User: Which surface of the HTH-type transcriptional repressor YtrA, from Actinomycetota, does this 90-residue minibinder cover?

Target sequence: MIHFTVSPSSGVPPYLQLVHQVEQAIRLGHLTRGDRLPTVKEVARMVAVNPNTVLKAYRELEHKGLAQGRPGRGTFVAAEAADPVPEARLRELQDSLAGWIRSARAAGLDADGMTGLFTAALTDTTSKGDDV

Starting binder: MSEKTIEFNKKVLGYAFEIAEEIKGTDIRVRAIFDDDGTAELIVYALDNGEERLIDQIYLSEKYSEEYNKKLVEEMKEVVRKAKAERAAQ

A model of the two together, with the target as the first chain:
């Protein structure tokens, strides 16, 4: 089951944060065609948002061809990843991240400190147009 | 189910009837689902070759202002009108 998170302070609307998380889950192979997405009420409770916000996200996914709602039966993933991250590349990234985490711990960062530093770095890299 | 929730559900049923009148004579349908926690869903869908295709869905709540619930319903009616026009053009 996909686990959603929503950051109220991210500057990205909550519905779009949900869309991005589904997109990433599909890209990483965590969601595949035919998988059932959580119900609107389950997501709304999980991330403490208005269920109409979740509905907006699910409708956006349908417009993108990534999901399909079936009245009374739920919402299902409708697409495979078009350009999945190759498993070897993902392993390389995971190994690099593990090295970074060891270095950050040695420098005295805890989980909150690592999250903050990574988030700041990600914002700078994304703003410069890095392609992932 | 509380009396407050019953009165709210009656209002939702009224909204469903308004939408039902707008879709009369089309292949578009409306469904209302009532929960015992003071929420309700309105779901609008089309029948395409016997298959249900979602057009729009909203949640209404007794915890929302009546103005906000009505706003959601009016937005749904606009989506319905657009869907009717698109289907008539095919």
């Amino acid at each position: 089951m996909i686990h959603f998170t929503v950051s109220p302070s991210s500057g990205v609307p909550p519905y779009l944060q949900l869309v991005h998380q589904v997109e990433q889950a599909i890209r990483l192979g965590h969601l595949t065609r035919g998988d059932r997405l959580p119900t609107v009420k389950e997501v709304a409770r999980m991330v403490a948002v208005n269920p109409n916000t979740v509905l907006k996200a699910y409708r956006e996914l349908e417009h993108k061809g990534l999901a399909q709602g079936r009245p009374g039966r739920g919402t299902f993933v409708a697409a495979e990843a078009a350009d999945p991250v190759p498993e070897a590349r993902l392993r390389e990234l995971q190994d690099s991240l593990a090295g970074w985490i060891r270095s950050a711990r040695a420098a005295g960062l805890d989980a909150d400190g690592m999250t903050g530093l990574f988030t700041a770095a990600l914002t700078d890299t994304t703003s410069k147009g890095d392609d992932v | 189910m509380s009396e407050k929730t019953i009165e709210f559900n009656k209002k939702v049923l009224g909204y469903a009837f308004e939408i039902a009148e707008e879709i009369k004579g089309t292949d578009i349908r409306v469904r209302a689902i009532f929960d015992d926690d003071g929420t309700a869903e309105l779901i609008v869908y089309a029948l395409d070759n016997g298959e249900e295709r979602l057009i729009d869905q909203i949640y209404l709540s007794e915890k929302y202002s009546e103005e906000y619930n009505k706003k959601l319903v009016e937005e749904m009616k606009e989506v319905v009108r657009k869907a009717k026009a698109e289907r008539a053009a095919q």

Reply: It covers a helical patch around the target's K41, N52, L55 and R59, together with nearby loop residues N50 and P71, mainly using its third strand. All structures and binding outcomes here come from computation, not from experiment.

User: What does I55F/D56A do in that strand?

Reply: It scores below the starting design. Binder I55 has no stable contact, while D56 forms a salt bridge with target R59 that alanine cannot make. The variant has no reliable pose, and either mutation could be responsible.

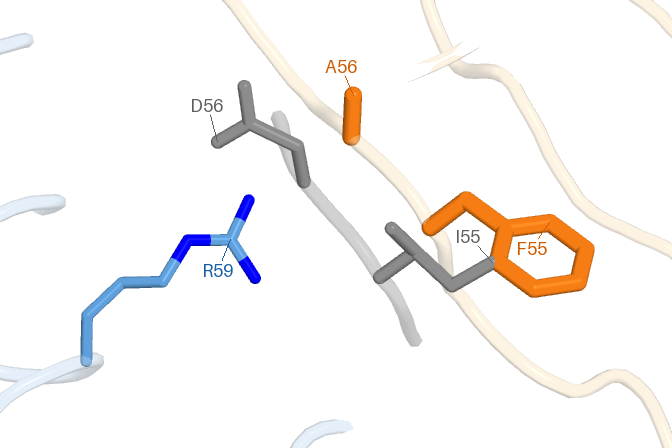
I55F/D56A near target R59, with old side chains gray, new ones orange and target residues blue. Throughout, dashed lines are the polar contacts of just the one model drawn; the text follows the consensus of the predictions, so the two can differ.

User: And R31Q/L72W?

Reply: Predicted binding is weaker. Binder R31, in strand 1, grazes target P71 and G72, and L72, in helix 2, rests against target N52. Tryptophan may be too bulky there, but the model cannot place this design with confidence.

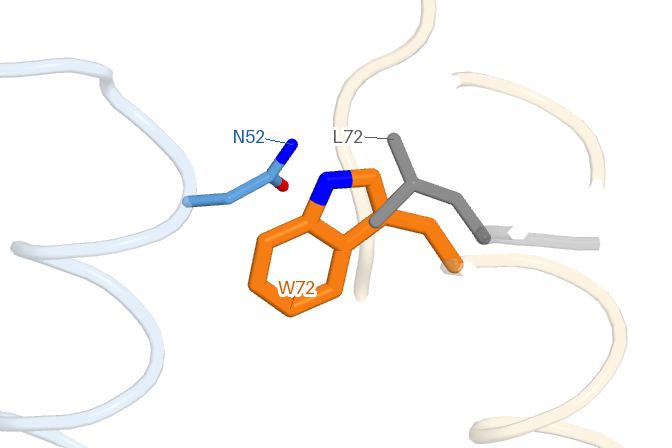
L72W beside target N52.

User: How does E52M/Y68H fare?

Reply: It comes out far behind in the prediction. Binder E52, in strand 3, lies against target P71, and Y68, in helix 2, brushes target N50 and N52. Both ends of the interface change, and no dependable pose shows which matters.

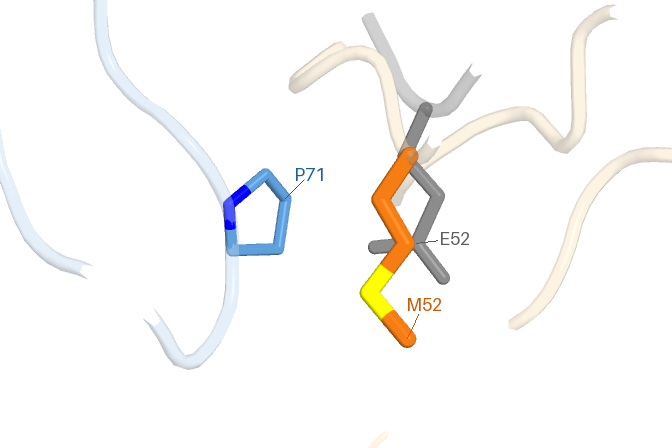
E52M beside target P71.

User: What about Y64H alone?

Reply: It scores far below the parent sequence, still the starting design. This binder loop tyrosine hydrogen-bonds to target N50. The variant's placement is uncertain, but histidine's smaller, more polar ring may fill the site poorly.

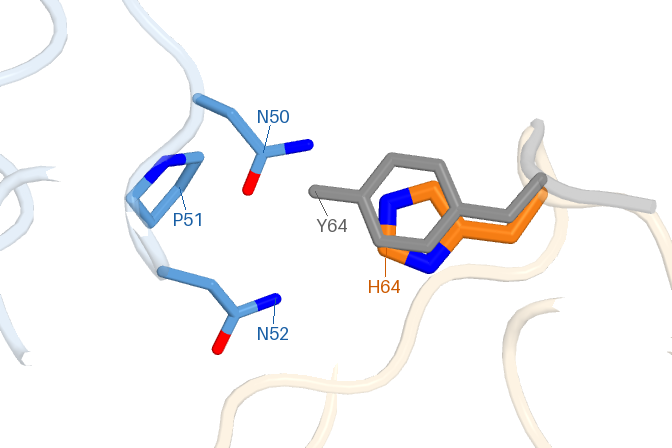
Y64H with target N50, P51 and N52.

User: What happens with E51Q/I58G in strand 3?

Reply: The prediction is about level. Binder position 51 has no lasting contact either way, and position 58 only skims target N52 and L55, so little is given up. Binder Y68 gains a hydrogen bond to target N52, but the parent sequence stays.

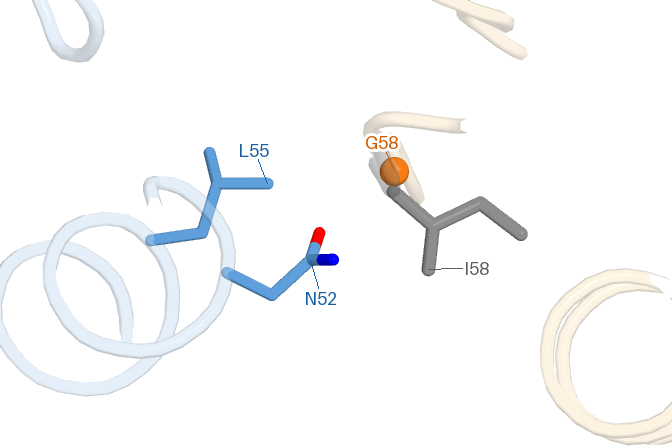
I58G near target N52 and L55.

User: And R31M?

Reply: It scores above the parent sequence and replaces it. Where arginine grazes target P71 and G72, methionine packs against P71, although binder L54 loses its own contact with that proline. A flexible, nonpolar side chain plausibly suits the proline ring better than a charged one.

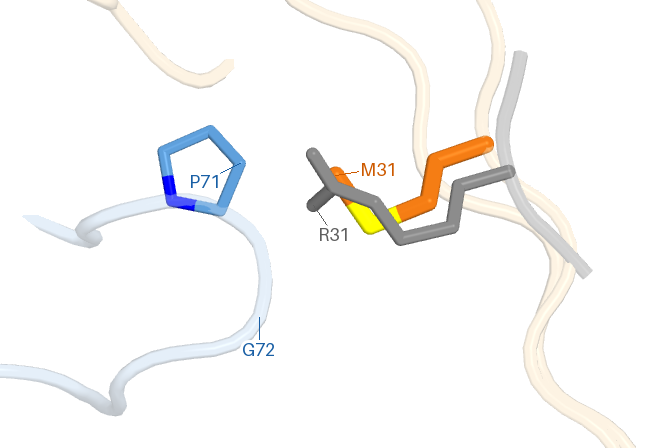
R31M with target P71 and G72.

User: What does E52D/Y59T do?

Reply: Predicted binding is much weaker. Binder Y59, in strand 3, nestles against target V40, K41, P51 and L55, with a backbone hydrogen bond to N52. Threonine probably cannot cover that patch, and aspartate shortens binder E52's reach toward target P71. Without a trustworthy pose, both explanations remain tentative.

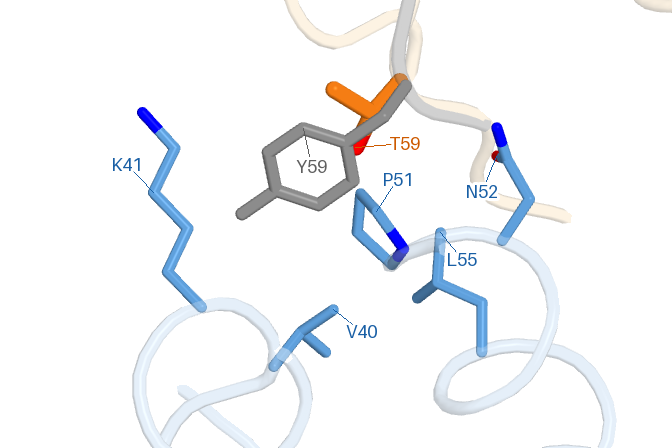
Y59T laid onto the earlier design's pose, with target V40, K41, P51, N52 and L55.

User: How about Y45V/L54F?

Reply: This design falls far behind in the prediction, with no settled pose. In the parent sequence, Y45 of strand 2 meets target P71, and L54 of strand 3 meets target G69. Shrinking one and enlarging the other may spoil the fit.

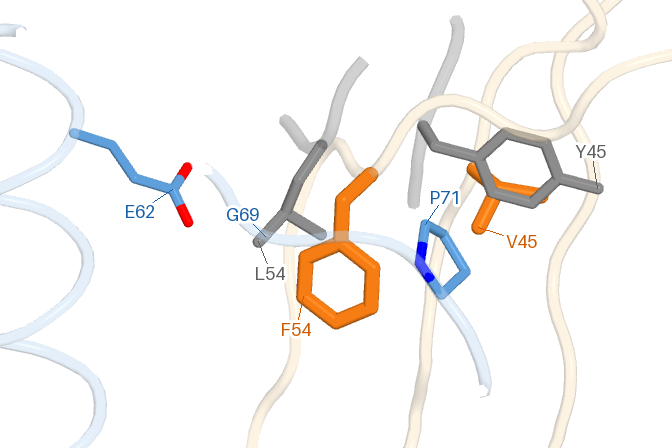
Y45V/L54F with target E62, G69 and P71.

User: And Y59F/Y64F?

Reply: Predicted binding is stronger, and both mutations join R31M in the parent sequence. Binder F59 keeps the tyrosine's contacts, F64 trades a hydrogen bond for packing against target N50 and P51, and L54 regains target P71. The rings seem more useful than their hydroxyls, though neither mutation is tested alone.

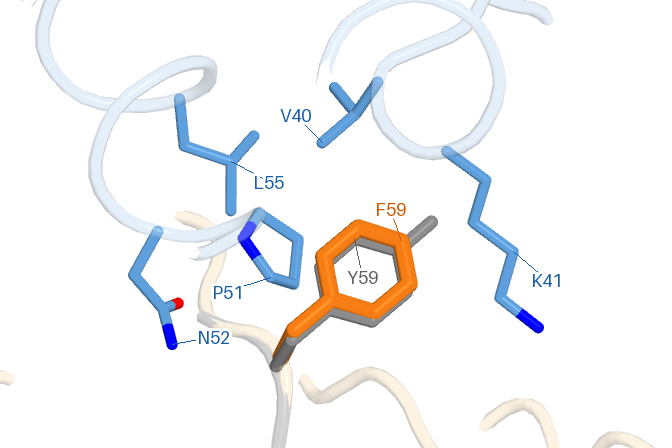
Y59F with target V40, K41, P51, N52 and L55.

User: What comes of T39A/I58G?

Reply: It scores well below the parent sequence. Binder T39, in strand 2, loses its hydrogen bond to target K41, while position 58 stays marginal. I58G is tolerated earlier, which points toward T39A, but that design has a different background.

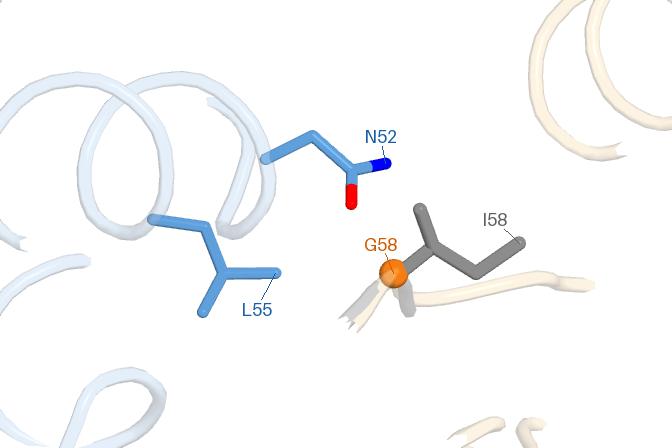
I58G near target N52 and L55.

User: And E52R/Y68F?

Reply: The prediction puts it far behind. Binder E52 by now forms a salt bridge with target R73 besides touching P71. Arginine does neither, perhaps repelled by the like charge. Binder F68 cannot keep the hydrogen bond that Y68 now makes to target N50. Binder M31 and I43 also lose target P71, and L54 loses G69.

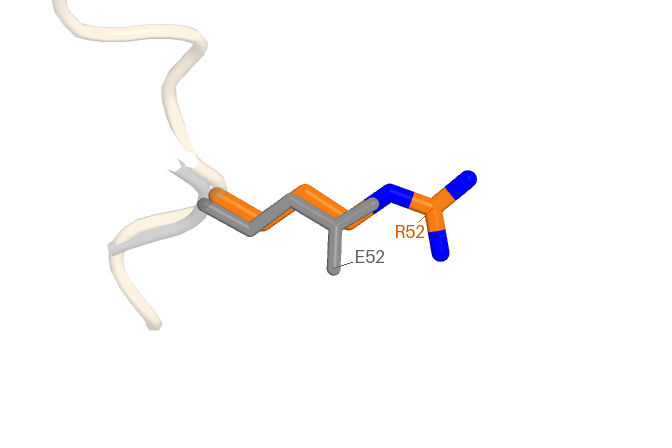
E52R, with the old binder laid onto the new pose and no target residue close enough to draw.

User: What does L54K/F64Y give?

Reply: Much weaker predicted binding. Binder K54 swaps packing on target G69 and P71 for a salt bridge with E62, and Y64 returns from packing to hydrogen-bonding target N50. Binder Y68 and L72 lose their contacts with target N50 and N52. The new polar pairings apparently do not repay those losses.

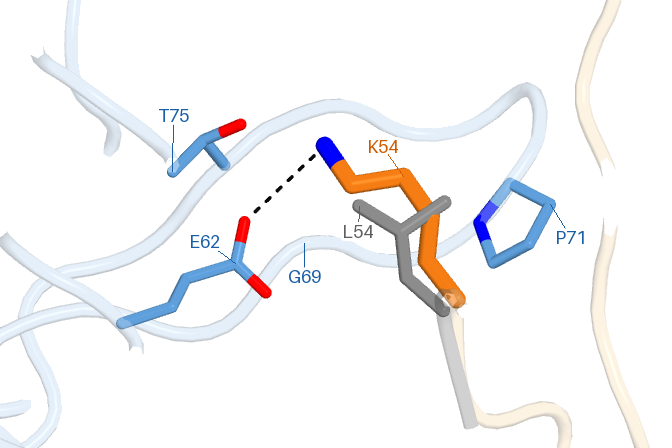
L54K with target E62, G69, P71 and T75.

User: How does D35Y/Y68T compare?

Reply: It scores below the parent sequence. In a binder loop, Y35 leans on target K41 in place of aspartate's salt bridge, and T68 no longer reaches target N50. The binder's E52 bridge to target R73 and L72 contact with N52 also disappear, so the cost may be shared.

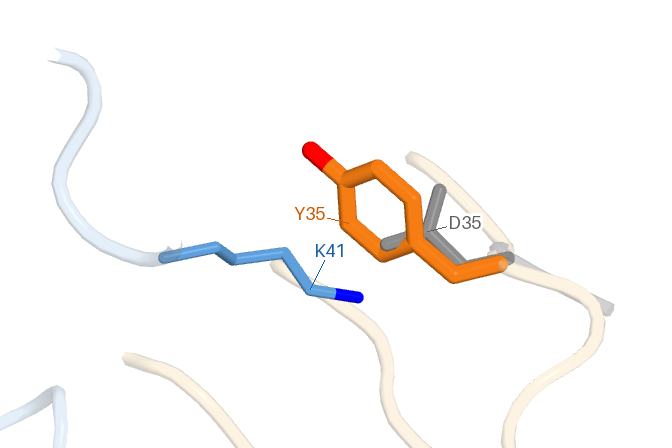
D35Y beside target K41.

User: And L54A/F59Y?

Reply: It comes out far behind in the prediction. Binder A54 only just reaches target G69 and P71, and E52 loses its bridge to target R73. Y59 keeps the phenylalanine's contacts, so lost leucine packing is the visible suspect, though the hydroxyl may also cost something.

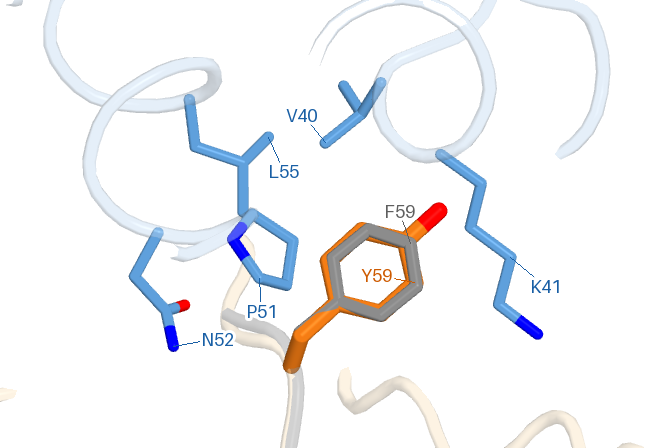
F59Y with target V40, K41, P51, N52 and L55.

User: What about F64L/L72V?

Reply: Predicted binding drops sharply. Binder L64 merely brushes target N50, where phenylalanine packs against N50 and P51, and V72 scarcely reaches target N52. Both smaller side chains probably leave gaps.

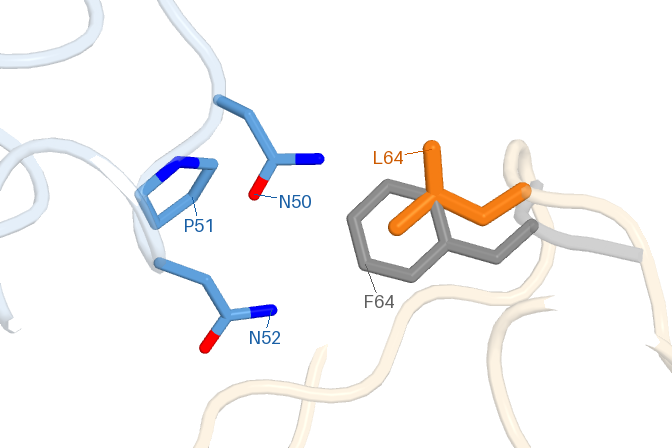
F64L with target N50, P51 and N52.

User: And D56L alone?

Reply: It scores about the same, and the parent sequence is kept. Leucine packs against target R59 in place of the salt bridge. Arginine's long side chain offers surface as well as charge, which may explain why either serves.

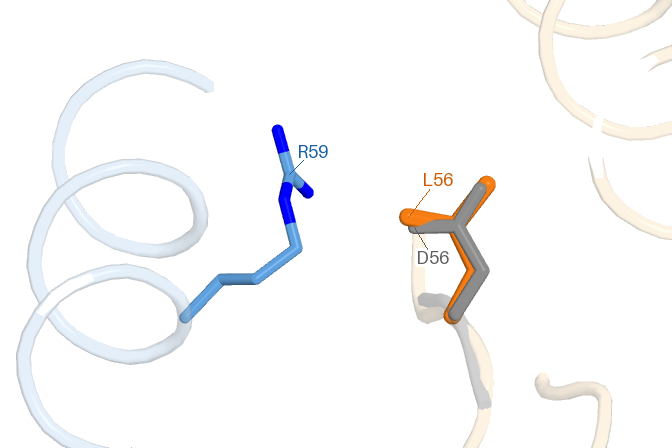
D56L beside target R59.

User: What happens with I43V/F59Y?

Reply: It scores far below the parent sequence. Binder position 43, in strand 2, still touches target P71, and position 59 keeps its partners, so the contacts do not explain the drop. Both designs restoring Y59 fare badly in the prediction, hinting at a preference for phenylalanine, but each carries another mutation.

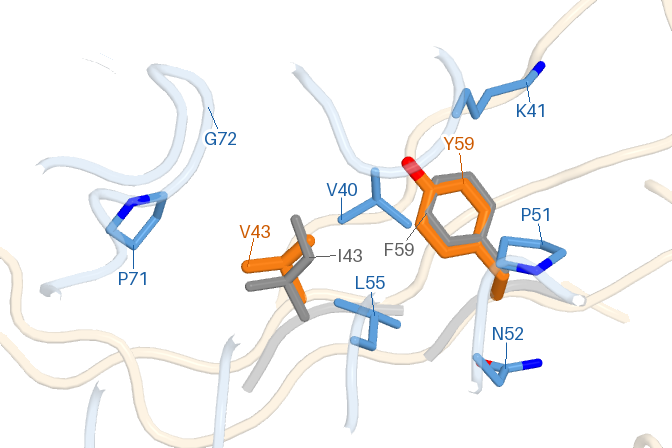
I43V/F59Y with target V40, K41, P51, N52, L55, P71 and G72.

User: And F17N/A20L in helix 1?

Reply: This design comes out ahead in the prediction and becomes the parent sequence. Neither binder position holds a contact with the target before or after, and F59 even loses its packing on target V40 and L55. The contacts leave the gain unexplained, although an effect through the binder's fold is possible.

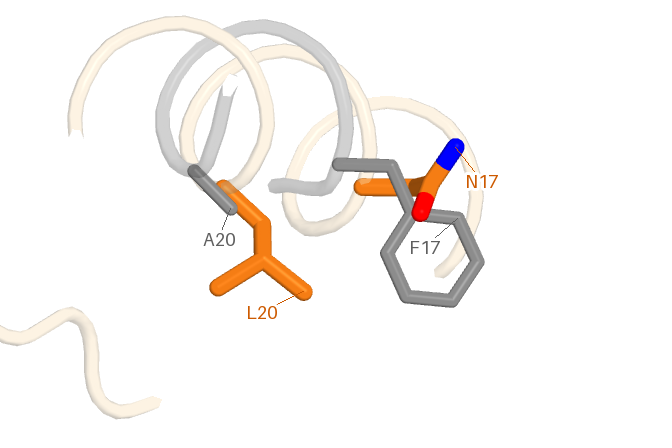
F17N/A20L, with no target residue close enough to draw.

User: Which design is best overall?

Reply: The one carrying F17N/A20L/R31M/Y59F/Y64F scores far above the start, with a confidently predicted interface.

Final binder: MSEKTIEFNKKVLGYANEILEEIKGTDIRVMAIFDDDGTAELIVYALDNGEERLIDQIFLSEKFSEEYNKKLVEEMKEVVRKAKAERAAQ

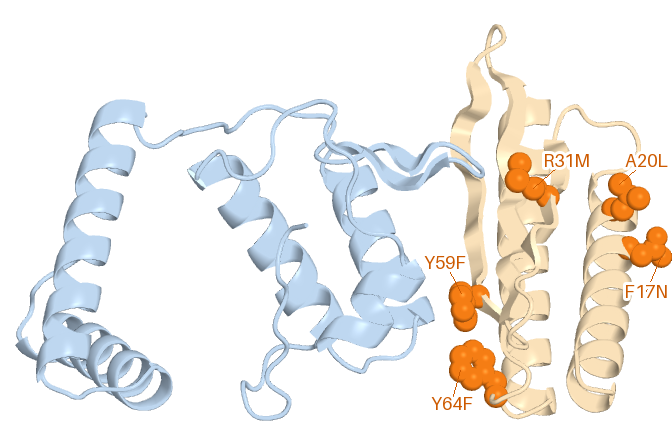
The whole final complex, with the target pale blue, the binder pale orange and side chains that differ from the start as orange spheres.

User: So what does this target want from a binder?

Reply: The predictions favor nonpolar packing around target G69 and P71, from binder M31, I43, Y45 and L54. Around target N50, P51 and N52, they favor phenylalanines at binder positions 59 and 64, supported by Y68's hydrogen bond and L72's packing. The target's positive charges are met by acidic or hydrogen-bonding side chains: binder D35, D37 and T39 at K41, and E52 at R73. Facing target R59, binder position 56 accepts aspartate or leucine.

The predictions disfavor histidine at binder position 64, and also designs that shrink positions 54, 59, 64 or 72, put positive charge at 52 or 54, or remove the polar partners of target K41. Most of that evidence comes from paired mutations, so the preference at any single position remains an inference.